The target was a MarR family winged helix-turn-helix transcriptional regulator from an unclassified Devosia.

Target sequence: MKRAPEPLAEDLKPLSMADIAPRSFLVVAVAKQFRRAFEMHAKRHDLTLPQWRVLAQLAASGGLTQATLSSLVETDPMTVSGVLDRLETRGLVVRTADANDSRAKIASAAPSALKLIEELKVLAVSVSEDAFAGVSESERTLLVSALTKVSQNLSGHLARREDQ

Starting nanobody, numbered sequentially along the chain: QVQLVETGGGLVQAGGSLRLSCAASGNTYSIYVMGWYRQAPGKQRELVAAIDIFGKTNYADSVQGRFTISRDNAKNAVYLQMNSLTPEDTAVYFCNAQVPDGPFPLFIKSYWGQGTQVTVSS

Predicted starting complex, target first:
Amino acid sequence: MKRAPEPLAEDLKPLSMADIAPRSFLVVAVAKQFRRAFEMHAKRHDLTLPQWRVLAQLAASGGLTQATLSSLVETDPMTVSGVLDRLETRGLVVRTADANDSRAKIASAAPSALKLIEELKVLAVSVSEDAFAGVSESERTLLVSALTKVSQNLSGHLARREDQ
Amino acid sequence: QVQLVETGGGLVQAGGSLRLSCAASGNTYSIYVMGWYRQAPGKQRELVAAIDIFGKTNYADSVQGRFTISRDNAKNAVYLQMNSLTPEDTAVYFCNAQVPDGPFPLFIKSYWGQGTQVTVSS
Repeated sequence: MKRAPEPLAEDLKPLSMADIAPRSFLVVAVAKQFRRAFEMHAKRHDLTLPQWRVLAQLAASGGLTQATLSSLVETDPMTVSGVLDRLETRGLVVRTADANDSRAKIASAAPSALKLIEELKVLAVSVSEDAFAGVSESERTLLVSALTKVSQNLSGHLARREDQ
Repeated sequence: QVQLVETGGGLVQAGGSLRLSCAASGNTYSIYVMGWYRQAPGKQRELVAAIDIFGKTNYADSVQGRFTISRDNAKNAVYLQMNSLTPEDTAVYFCNAQVPDGPFPLFIKSYWGQGTQVTVSS
């Protein structure tokens, strides 16, 4: 956390915890509130978070083998196999043999799953629009800019620690 | 919209090395994950390596220890250093970028490069 020693000149003041705490606390709190708001709507479709992660990855990447999918969602192959079984039973995933390797199966999102993902996206957008009511366009622009810089700073910090 | 341009492919002898580069342009500040996939003739596309904005990496078992993915967030570029190459690494390598496609991380859109050929001769 400690920054490299910078000269503490007359024009720099130490930040108090009252200045620091709202910045990070609000980011974390708002992120949790968004997640909860979305999860309340997603529960109406009776899908677990692991099932949603698998569907999202298939929709984004197209048909994938179970091995590739397990790696992308960072979940062991047996767990992914069980998720795919449940999704296939619900008609949300289709598994077909690889044309060039009959032992391999390709999992794909069914059209009903793509439609479901789009419906949930509409709800998620509605939640976001409600959350930003009363936030001006200039405030939204500054927010995106500021959070982008924070993200870049954190990415650099985490990358250095990952290598240590 | 995100555009991806790959460079660095080519012909190399077994045991050799190549470095692939991919530069992203457009709305790049929203790119959450970048990575490399490959597709050999008659086979399905497979993940090679991915790296998120925090620097966390994910590698296919077949390349672990030989390949290194890295990311330059300031340049919006991703690199794949490929060492100890074997003929089984011969494939078209595709750059991938994943961005949010909605207000939550569960909504993802992928962008793909045109692919670059890597050929490893015996």

All structures and binding effects described here came from computation rather than measurement.

The first trial made two mutations in the binder's CDR3, D to Q at position 101 and P to A at position 105. D101 had formed a salt bridge with target K121 but also lay near the like-charged E118, while P105 had no steady contact. Together the mutations were expected to help binding, and the variant became the incumbent. Q101 made no lasting contact, and A105 packed against target R53. The pose also shifted, with binder Y37 gaining a hydrogen bond to target S61 and framework contacts to target D98, N100 and I106 falling away. Relieved repulsion or a freer backbone may have contributed, but neither mutation could be credited alone.

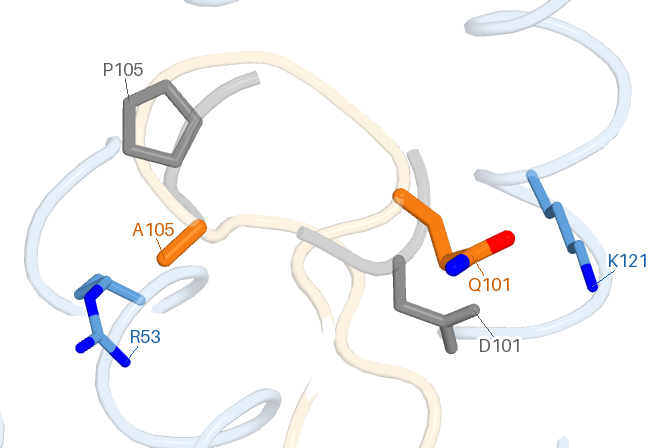
D to Q at position 101 and P to A at position 105, with old side chains in gray, new ones in orange and target R53 and K121 in blue. Only one of the repeated predictions is pictured each time, with dashes for its possible hydrogen bonds; the text follows the consensus of the predictions, so the two can differ.

The second trial changed A to G at position 105, removing the methyl group that rested on target R53. Predicted binding was about the same, so alanine stayed. Glycine only grazed target R53 and A56, while binder F104 gained packing on target F38. The methyl contact was apparently dispensable.

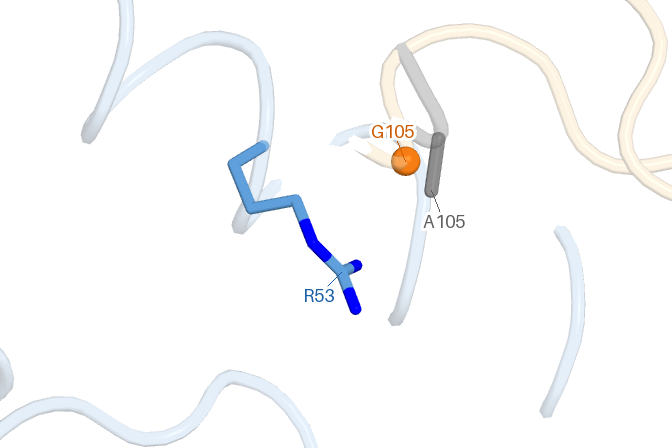
A to G at position 105, beside target R53.

The third trial changed N to V at position 58 in CDR2, where asparagine had packed on target T68 and hydrogen bonded to S71. This was expected to help, and valine joined the incumbent. It packed against target T68, S71 and L72. A compact nonpolar group probably suited this helical surface well enough to outweigh the loss of both the asparagine's hydrogen bond and one from binder K56 to the backbone of target S71.

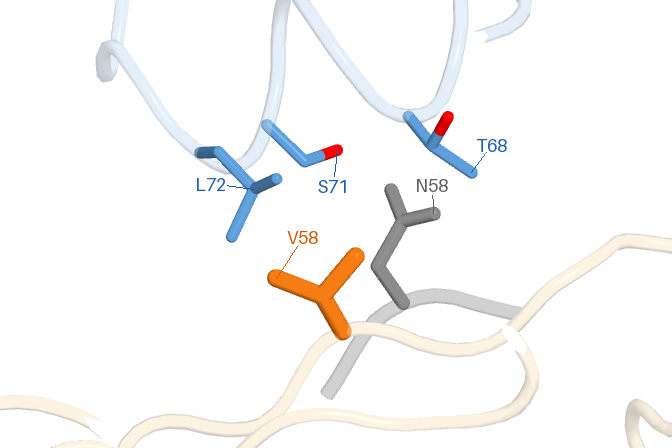
N to V at position 58, with target T68, S71 and L72.

In the fourth trial, G to S at position 102 replaced a CDR3 residue that had no steady target contact. Serine was expected to help and was carried forward. It only brushed target F38 and A124. Binder K56 regained its hydrogen bond, while binder F107 lost packing on target W52, I117 and L120. These contacts did not clearly explain the gain, though serine may have restrained the loop.

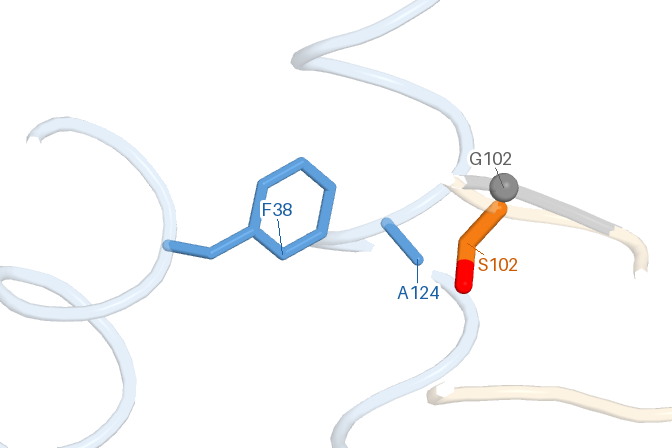
G to S at position 102, near target F38 and A124.

The fifth trial changed L to H at position 106 in CDR3. Leucine had nestled among target F38, L49, W52 and R53, with its backbone hydrogen bonded to W52. The mutation was expected to hurt, and leucine remained. Histidine kept all the same contacts, which suggested that the difficulty was chemical: a polar ring is costly to bury among largely nonpolar side chains.

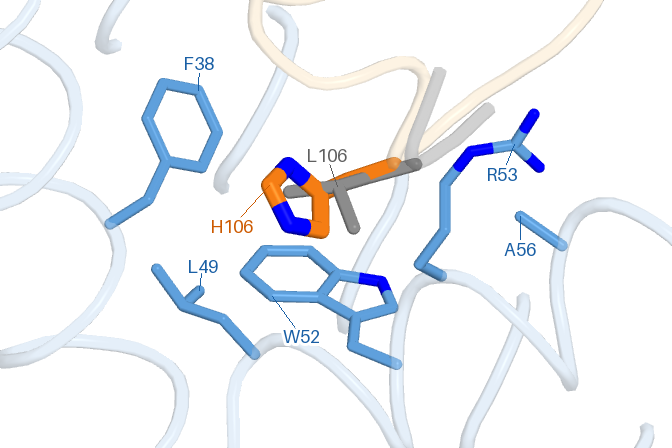
L to H at position 106, among target F38, L49, W52, R53 and A56.

The sixth trial moved to CDR1, with Y to H at position 32, where tyrosine had only skimmed target E74. No appreciable effect on binding was expected, and the incumbent stood. Histidine made no steady contact, consistent with a position on the fringe of the interface.

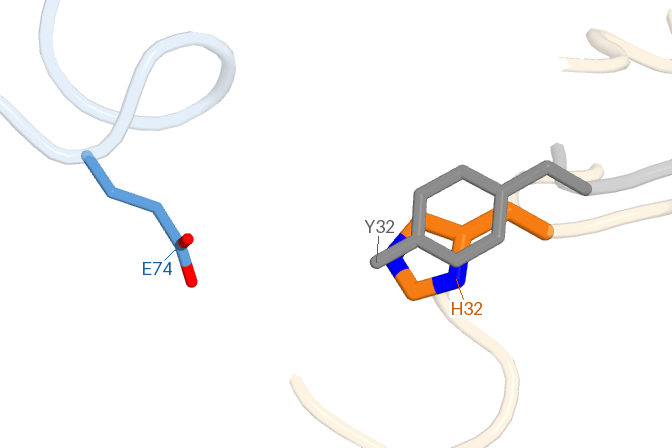
Y to H at position 32, near target E74.

The seventh trial changed F to L at position 107 in CDR3, where phenylalanine lay against target K121. This was expected neither to help nor to hurt, so phenylalanine stayed. Leucine packed on target K121 and A124, suggesting that an aliphatic group could cover this helix about as well as a plain aromatic ring.

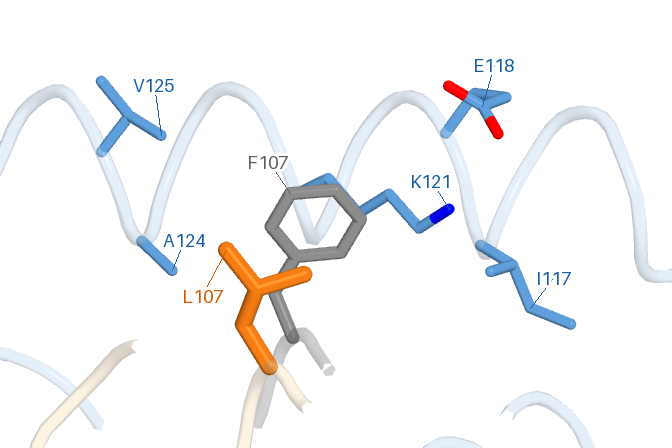
F to L at position 107, with target I117, E118, K121, A124 and V125.

The eighth trial combined L to W at position 106 with F to Y at position 107. The old leucine had occupied the pocket at target F38, L49, W52 and R53, and the phenylalanine had touched target K121. The pair was expected to hurt and was dropped. Tryptophan kept target F38 and W52 and reached H41, A42 and L120, but lost L49, R53 and the backbone hydrogen bond. Tyrosine packed on target I117 and K121. Tryptophan may have been too bulky to sit as leucine did, although this trial could not separate the mutations.

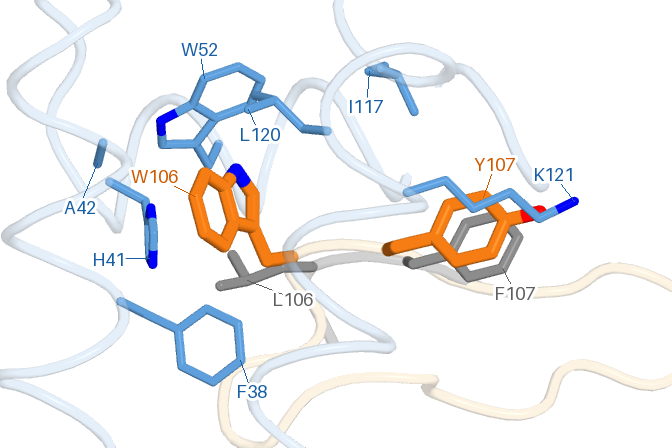
L to W at position 106 and F to Y at position 107, with target F38, H41, A42, W52, I117, L120 and K121.

The ninth trial changed A to Y at position 105, the alanine resting on target R53. The larger residue was expected to hurt, leaving the incumbent unchanged. Tyrosine still packed only on R53, while binder F107 picked up target I117. Since glycine had been tolerated, this loop position probably favored a small residue, with extra bulk finding no new partner.

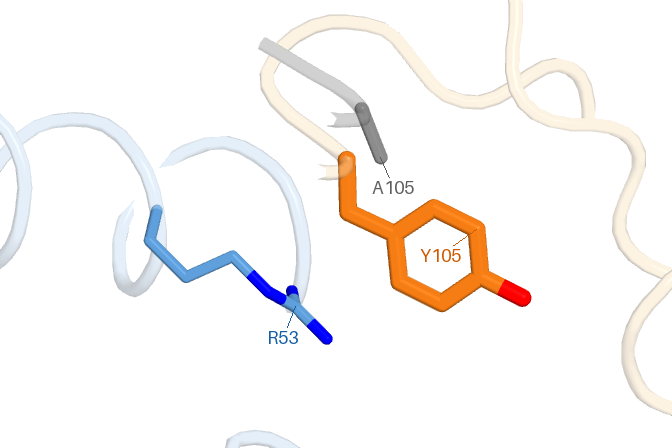
A to Y at position 105, beside target R53.

The tenth trial made F to Y at position 107 by itself, again replacing the ring on target K121. Alone, it was expected to help, and it entered the incumbent. Tyrosine packed on target K121 and V125, and binder S102 settled against target A124. The ring may have preserved nonpolar packing while its hydroxyl suited a partly exposed site. This result also pointed to tryptophan as the likely liability in the eighth trial.

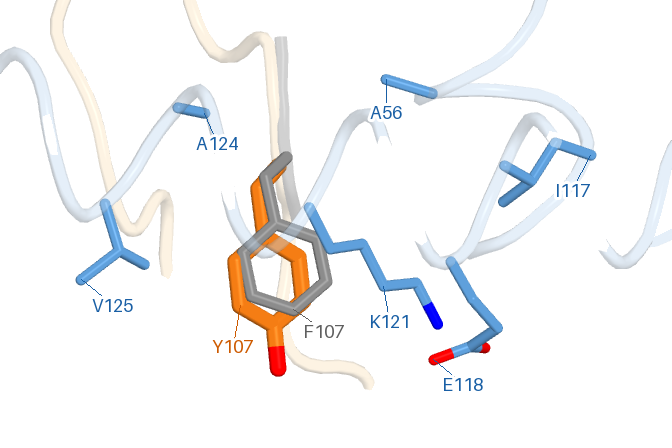
F to Y at position 107, with target A56, I117, E118, K121, A124 and V125.

The eleventh trial changed P to L at position 103 in CDR3, where proline packed on target F34 and F38. Leucine was expected to hurt and was not kept. It retained F34 but lost F38. Nonpolar character alone seemed insufficient, perhaps because proline's ring both fitted the aromatic pair and constrained the loop.

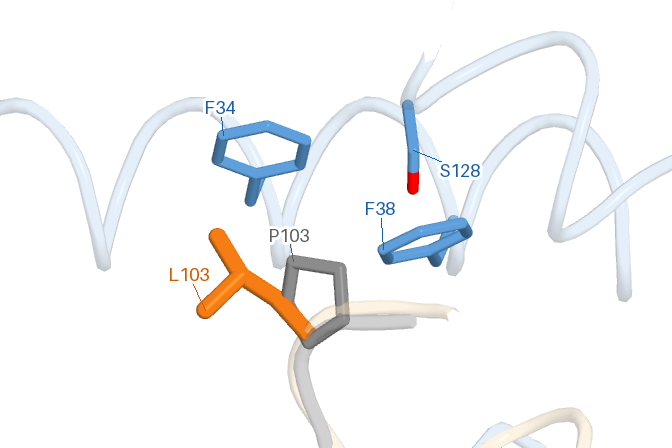
P to L at position 103, with target F34, F38 and S128.

In the twelfth trial, P to Q at position 103 replaced the same proline against target F34 and F38. The mutation was likewise expected to hurt, so proline stayed. Glutamine touched F34 and hydrogen bonded to target S128, but it too lost F38. The new bond apparently could not compensate for proline's shape and rigidity.

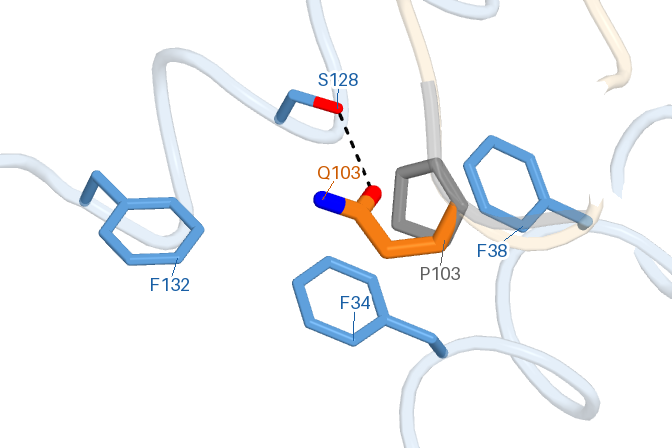
P to Q at position 103, with target F34, F38, S128 and F132.

The thirteenth trial changed Y to N at position 59 in CDR2, a residue in only glancing contact with target T68. Binding was expected to be essentially unaffected, and tyrosine was retained. Asparagine touched T68 just as lightly, so this side chain probably contributed little.

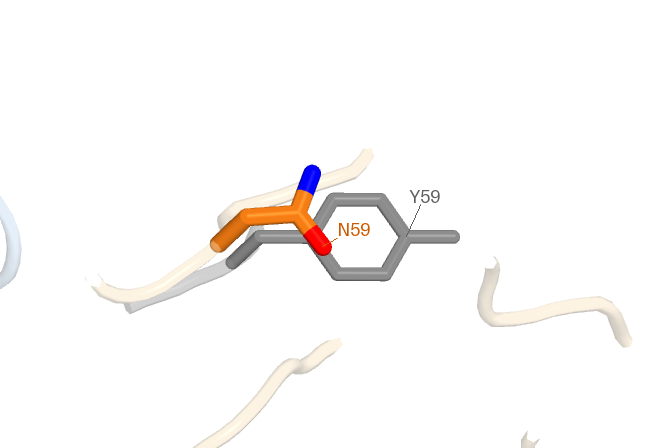
Y to N at position 59, with no target residue close enough to be drawn.

The fourteenth trial paired V to W at position 58 with L to S at position 106. Valine had packed on target T68 and S71, and leucine on target F38, L49, W52 and R53. This combination was expected to hurt greatly and was discarded. Tryptophan hydrogen bonded to target S71 and packed on S71 and L72, but left T68. Serine kept target F38 and W52, including the backbone hydrogen bond, but lost L49 and R53. An underfilled pocket was a plausible cause, though bulk at position 58 could have shared the blame.

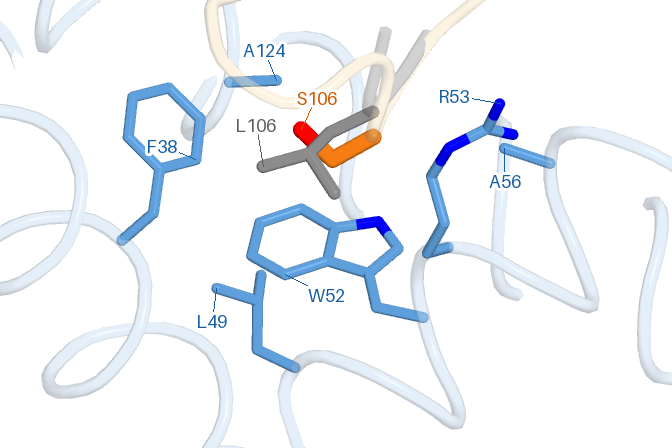
L to S at position 106, with target F38, L49, W52, R53, A56 and A124.

The fifteenth trial changed Y to K at position 107, where tyrosine lay on target K121 and V125. Lysine was expected to hurt severely, and tyrosine remained. The variant could not be placed on the target with confidence, so its contacts were unknown. Repulsion from target K121 and loss of the packing offered by phenylalanine, leucine or tyrosine were reasonable explanations.

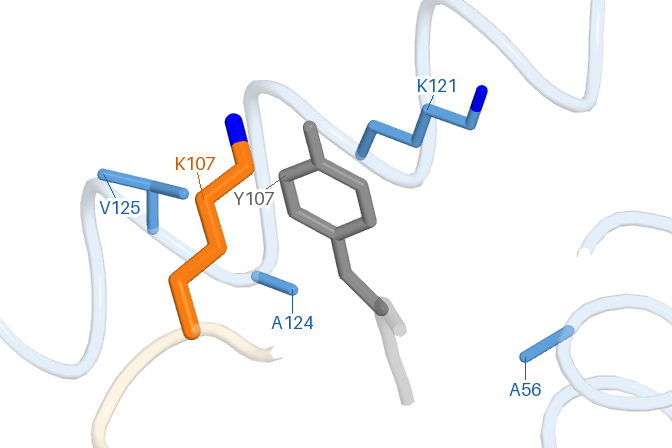
Y to K at position 107, with the variant laid onto the earlier design's pose beside target A56, K121, A124 and V125.

The best design overall was the incumbent from the tenth trial. It carried V58, Q101, S102, A105 and Y107, had a confidently modelled interface, and was predicted to bind far better than the starting nanobody.

Final sequence: QVQLVETGGGLVQAGGSLRLSCAASGNTYSIYVMGWYRQAPGKQRELVAAIDIFGKTVYADSVQGRFTISRDNAKNAVYLQMNSLTPEDTAVYFCNAQVPQSPFALYIKSYWGQGTQVTVSS

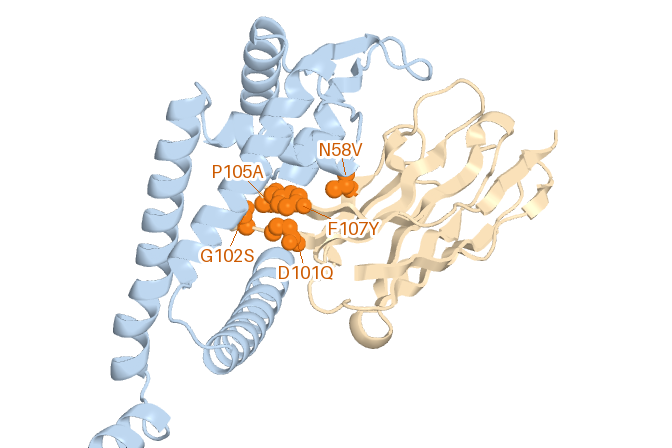
The final complex, with the target in pale blue, the binder in pale orange and side chains that differ from the start as orange spheres.

The predictions favored a binder whose CDR3 fitted closely against the target's helices. Binder P103 and F104 covered target F34 and F38, while L106 supplied a medium-sized nonpolar side chain to the pocket formed by target F38, L49, W52 and R53. Position 107 did best with tyrosine against target K121 and V125, position 105 with a small residue, and position 102 with serine rather than glycine. Outside CDR3, compact V58 suited target T68 and S71. Binder K56 paired with target E74, and binder Y37 hydrogen bonded to target S61, although neither was varied. Binder positions 32 and 59 appeared to matter little. The predictions argued against replacing P103, enlarging position 105, putting a polar or oversized residue at position 106, and placing a positive charge at position 107.